Editing a nanobody against 7,8-dihydroneopterin aldolase

The target was bacterial 7,8-dihydroneopterin aldolase: MDKVFIRGLEVLTTIGVYEWEKGIRQKLCFDLEMGFDNRPAAATDDINLALDYATLSRKICDHASSKVVELVETMAEQVAMLILADERVQWVKVTLTKPGAVPNAAGVGVEILRHRTPAASAC

The starting nanobody, numbered sequentially rather than by an antibody scheme, was: QVQLQESGGGLVQPGGSLRLSCAASGSSFSSSFLGWYRQAPGKQRELVAAIGSGGRTLYADSVKGRFTISRDNAKNTVYLQMNSLKPEDTAVYYCTALVRADGLMYWGQGTQVTVSS

All structures and outcomes here were computed predictions, and binding was never measured.

The first candidate carried L104->Y in the binder's CDR3, where leucine only grazed target H115 and T117. The edit was predicted to be tolerated, with no clear change in binding. Tyrosine rested against target H115 and P118, but the added contact apparently counted for little, and the starting design remained the incumbent.

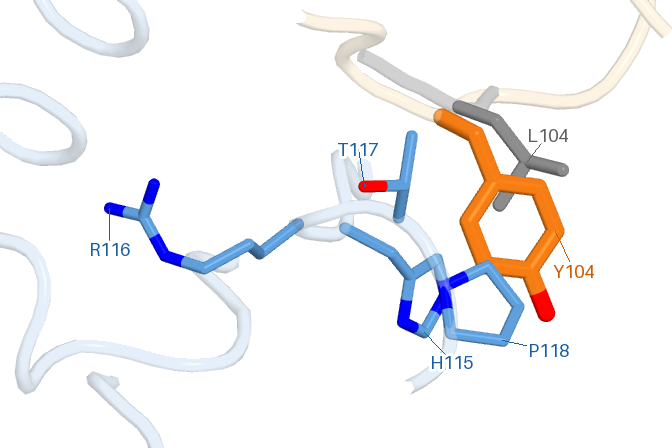
Binder edit L104->Y, with the old side chain in gray, the new one in orange, and target H115, R116, T117 and P118 in blue. In every panel, a dashed line is a polar contact in that particular model; the text goes by what most predictions agree on, which may be fewer bonds.

The next candidate combined L34->I and G35->D in CDR1 with L104->Q. Binder L34 and G35 had brushed target M81, and L104 had lain loosely by target H115 and T117. It was predicted to bind more weakly. No reliable binding geometry emerged. Placing a charge near the nonpolar M81 may have been costly, but the edits were not separated.

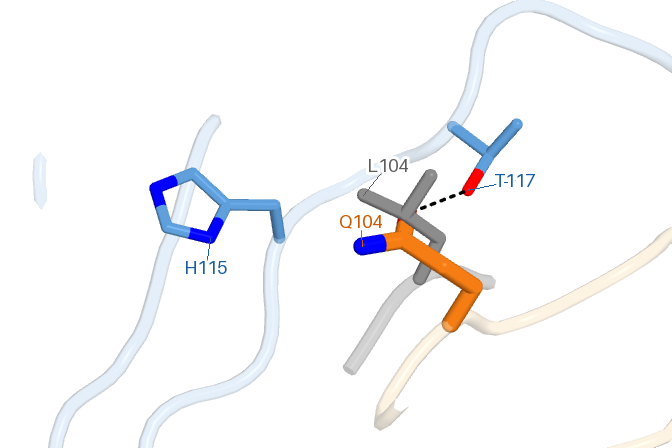
Binder edit L104->Q beside target H115 and T117.

In CDR2, L58->D replaced a leucine that lay against target H63, Q78 and L82. The predicted effect was negative. The nanobody could not be placed with confidence, so the aspartate's contacts were unknown. Losing leucine's nonpolar surface plausibly mattered in this background.

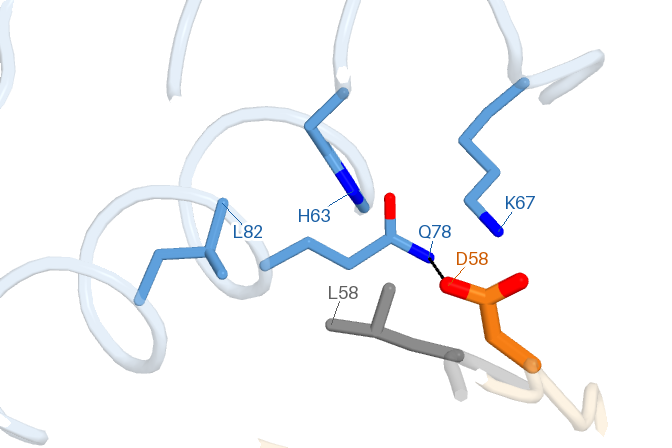
Binder edit L58->D with target H63, K67, Q78 and L82.

M105->L changed a CDR3 residue whose side chain touched target M81 and L84 while its backbone hydrogen-bonded to target H115 and T117. This candidate was predicted to bind more tightly and became the incumbent. Leucine kept L84 and the backbone bonds but gave up M81, and binder R56 gained a salt bridge to target E70. The shorter, less flexible side chain may have suited this strand-like pairing better.

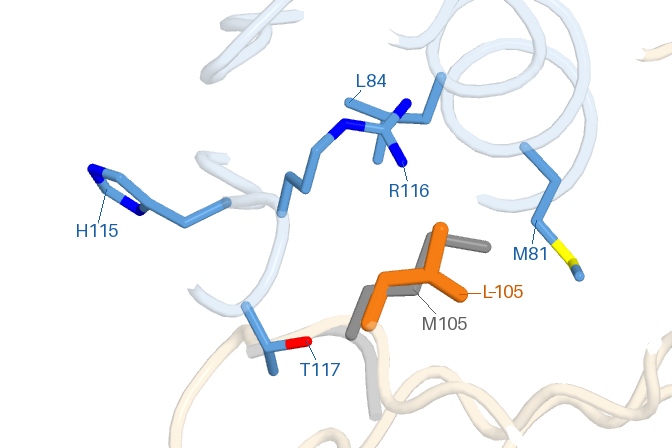
Binder edit M105->L with target M81, L84, H115, R116 and T117.

L104->Y was then tried on the new incumbent, in which L104 sat against target H115 and T117. Here it was predicted to be advantageous, and it was carried forward. Tyrosine held both contacts and reached target P118, a good partner for an aromatic ring. Since only position 105 differed from the earlier attempt, the neighboring leucine probably changed how the ring was presented.

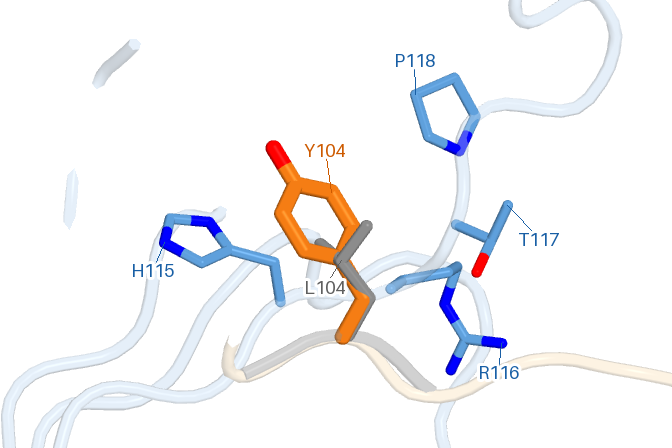
Binder edit L104->Y with target H115, R116, T117 and P118.

Another candidate made R56->K, G103->N and Y104->L. Binder R56 had paired with target E70, G103 had bonded to the backbone of target H115, and Y104 had covered target H115, T117 and P118. The result was expected to be a weaker binder. Lysine lost the salt bridge and only skimmed target T74, and leucine lost P118. Asparagine kept the backbone bond and added a hydrogen bond to target R114, while binder F33 picked up target Q78, but the losses seemingly outweighed these gains.

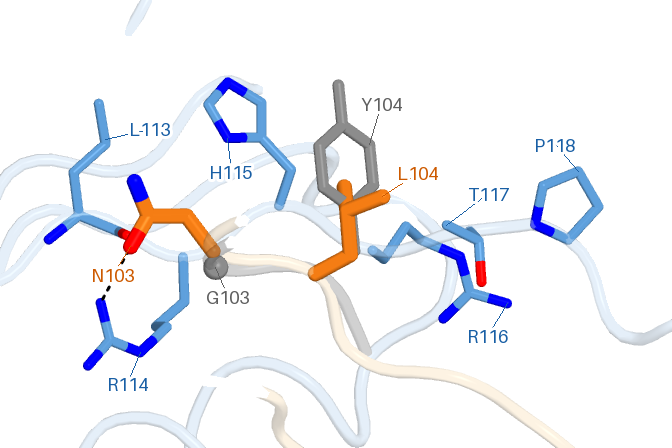
Binder edits Y104->L and G103->N along target L113 through P118.

L98->V shortened a CDR3 side chain that touched target M81 and R114. It was predicted to be severely damaging. With no dependable complex to inspect, the reason was uncertain, but valine may have been too short to reach the methionine and the aliphatic stem of the arginine.

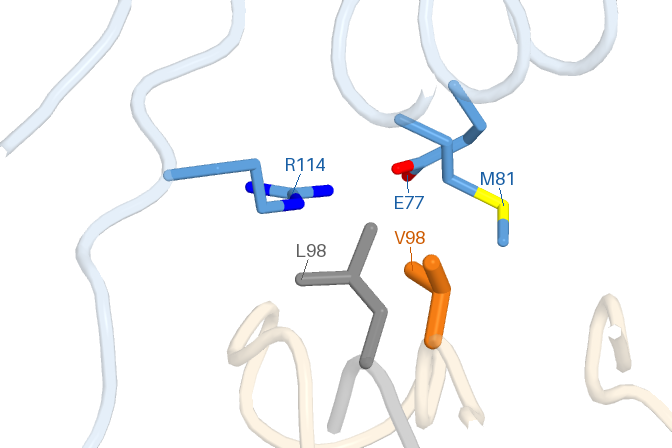
Binder edit L98->V with target E77, M81 and R114.

L58->P altered the binder leucine lying on target H63, Q78 and L82. The candidate was predicted to bind more weakly. Proline retained H63 and Q78 but not L82, so it likely surrendered hydrophobic contact without supplying anything in exchange. Its ring could also have strained the backbone.

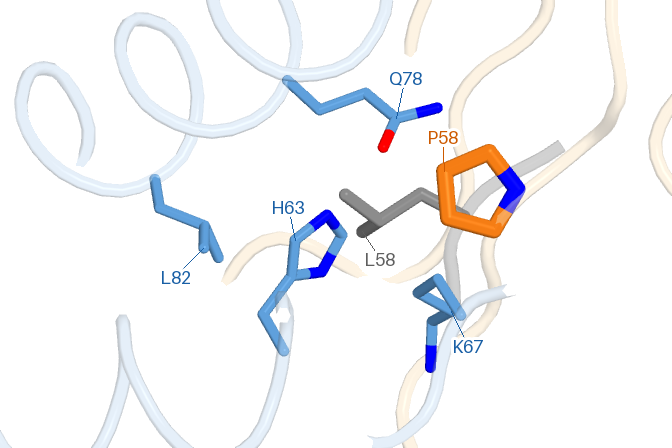
Binder edit L58->P with target H63, K67, Q78 and L82.

S53->P, L58->D and R100->T came together. Binder S53 had no lasting target contact, L58 still touched target H63, Q78 and L82, and R100 grazed target E77 and R114. The predicted effect was positive, and all three edits entered the incumbent. Aspartate formed a salt bridge with target K67, which also hydrogen-bonded to the backbone of binder Y59, and threonine settled against R114. Meanwhile binder F33 left target T74 and M81, and binder R56 traded its bridge to target E70 for a bond to the backbone of target V68. Because L58->D alone had been unfavorable earlier, any benefit from the new charge pair probably depended on the surrounding edits.

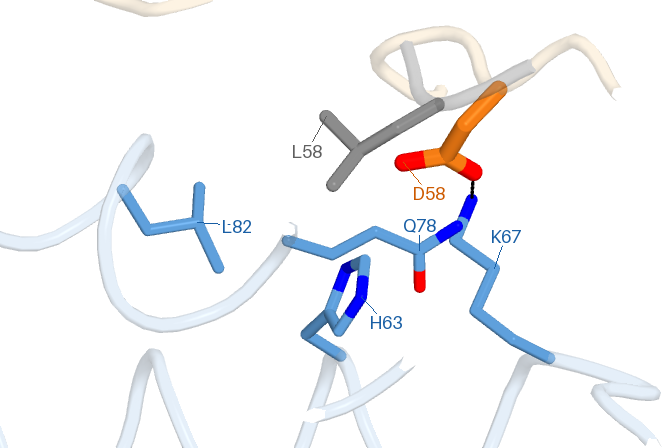
Binder edit L58->D among target H63, K67, Q78 and L82.

The following candidate carried S28->G, R56->I and A101->S. Of the old residues, only R56 made a steady contact, its hydrogen bond to target V68. This one was expected to be a stronger binder and took over as the incumbent. Isoleucine merely brushed target T74 and Q78, and binder D58 shifted its packing from target K67 to Q78 while keeping the salt bridge. These contacts did not explain the gain, and no single edit could be credited.

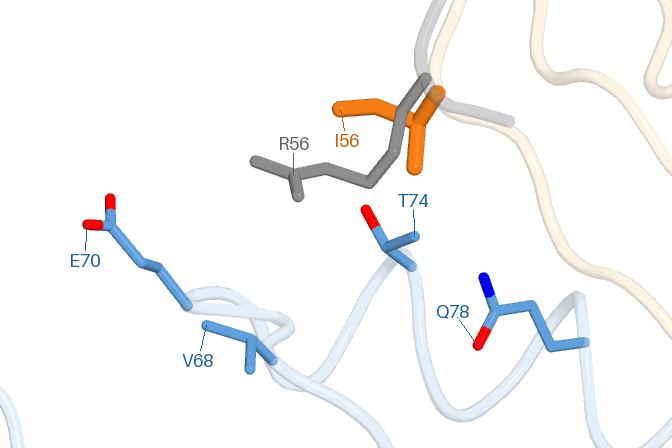
Binder edit R56->I with target V68, E70, T74 and Q78.

F33->H, T100->Q and G103->Y changed binder residues that met target E77, R114 and the H115 backbone, respectively. The predicted effect was strongly negative. No trustworthy arrangement of the two proteins was found. A more polar ring at 33 or much greater bulk at 103 could have contributed, as could the longer side chain at 100.

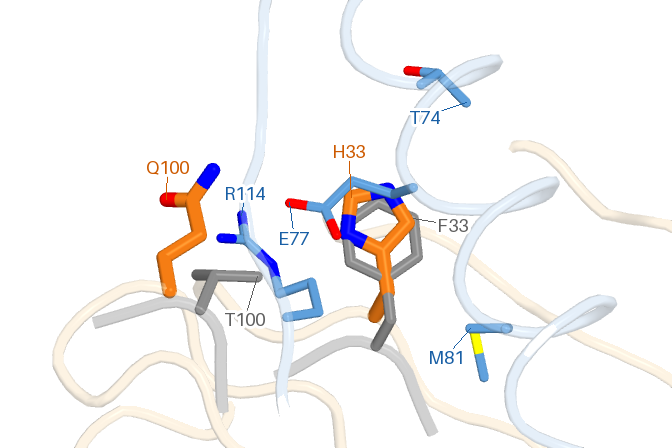
Binder edits F33->H and T100->Q with target T74, E77, M81 and R114.

L105->F enlarged the binder residue that touched target L84 and bonded through its backbone to target H115 and T117. The edit was predicted to be damaging. Phenylalanine preserved those interactions and added target R116, while binder D58 lost target Q78. The ring may have nudged the nanobody into a poorer overall fit despite its extra contact.

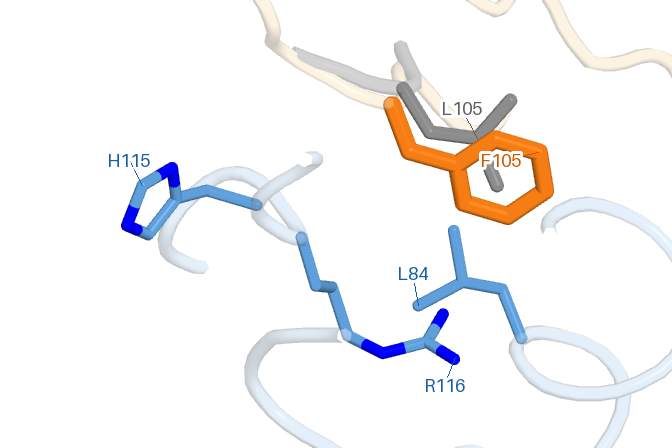
Binder edit L105->F with target L84, H115 and R116.

I56->R, S101->A and L105->M restored three starting residues. Binder I56 had skimmed target T74 and Q78, S101 had no steady partner, and L105 had rested on target L84. The candidate was predicted to bind much more weakly. Yet arginine regained target V68 and V69, methionine regained target M81, and binder D58 moved its packing from target Q78 back to K67. The contacts offered no clear cause, although the result agreed with the earlier preference for leucine at 105.

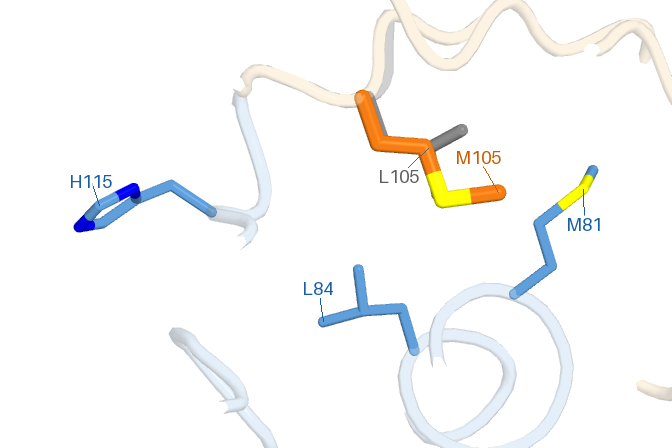
Binder edit L105->M with target M81, L84 and H115.

F33->E replaced the CDR1 ring that lay against target E77. A far weaker binder was expected from this edit. The complex could not be modelled convincingly, but the likely trouble was a negative charge placed beside another, along with the loss of the aromatic surface.

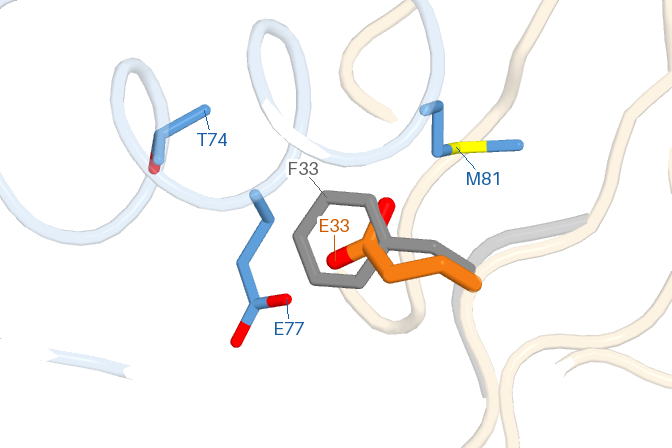
Binder edit F33->E, laid onto the incumbent's pose, with target T74, E77 and M81.

D58->T, G103->H and Y106->Q were tried together. Binder D58 had bridged to target K67 and touched Q78, G103 had bonded to target H115, and Y106 had leaned on target T117. The combination was predicted to be highly damaging. Threonine touched only target H63, glutamine scarcely reached T117, and histidine kept the backbone bond. Losing both the salt bridge and the aromatic contact was a plausible cause, though neither was isolated.

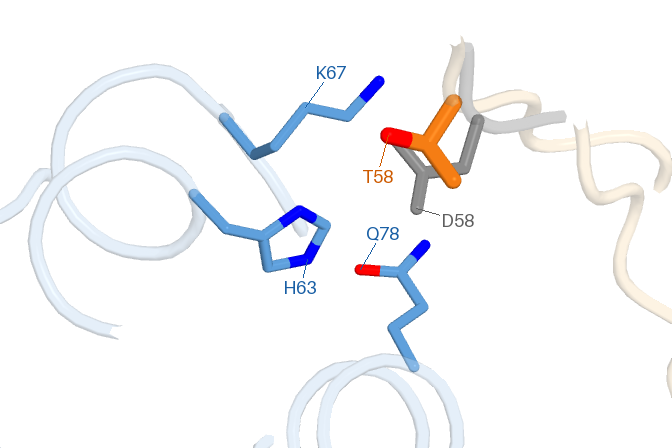
Binder edit D58->T with target H63, K67 and Q78.

L98->Q, T100->N and G103->L all fell in CDR3, where L98 and T100 had contacted target R114 and G103 had paired with target H115. This candidate was predicted to bind far more weakly. Its position on the target was unresolved. The loss of L98 was a reasonable suspect, given the valine result, but the other edits may have shared the blame.

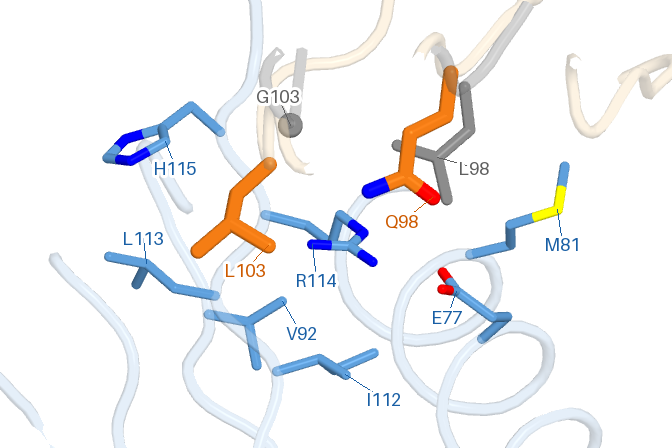
Binder edits G103->L and L98->Q, laid onto the incumbent's pose, with target residues including E77, M81, R114 and H115.

The best design overall carried S28->G, S53->P, R56->I, L58->D, R100->T, A101->S, L104->Y and M105->L, and was predicted to bind much more tightly than the start, with a confidently modelled interface: QVQLQESGGGLVQPGGSLRLSCAASGSGFSSSFLGWYRQAPGKQRELVAAIGPGGITDYADSVKGRFTISRDNAKNTVYLQMNSLKPEDTAVYYCTALVTSDGYLYWGQGTQVTVSS

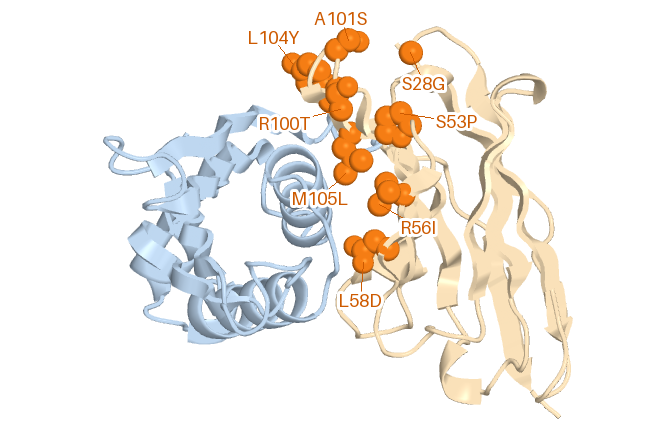
The whole final complex, with the target in pale blue, the binder in pale orange, and side chains that differ from the start as orange spheres.

Taken together, the predictions favored a CDR3 whose backbone at 103 and 105 paired with target H115 and T117. Leucine was preferred over methionine or phenylalanine at binder 105, against target L84, and with it in place tyrosine was preferred at 104. Binder L98 and T100 lay against target R114, F33 against target E77, and Y106 against target T117. Binder Y37, L47 and A50 covered the hydrophobic helix surface around target M81, and binder R45 paired with target E87, though none of these four was varied. Aspartate at binder 58 could engage target K67, but was favored only alongside other edits.

The predictions argued against shortening binder L98, putting an acid at 33 or placing proline at 58. Every candidate that replaced binder G103 also fared worse, always with other edits present, so glycine was the cautious choice there. Extra contacts alone were a poor guide to predicted binding, and an edit's value could change with the rest of the sequence.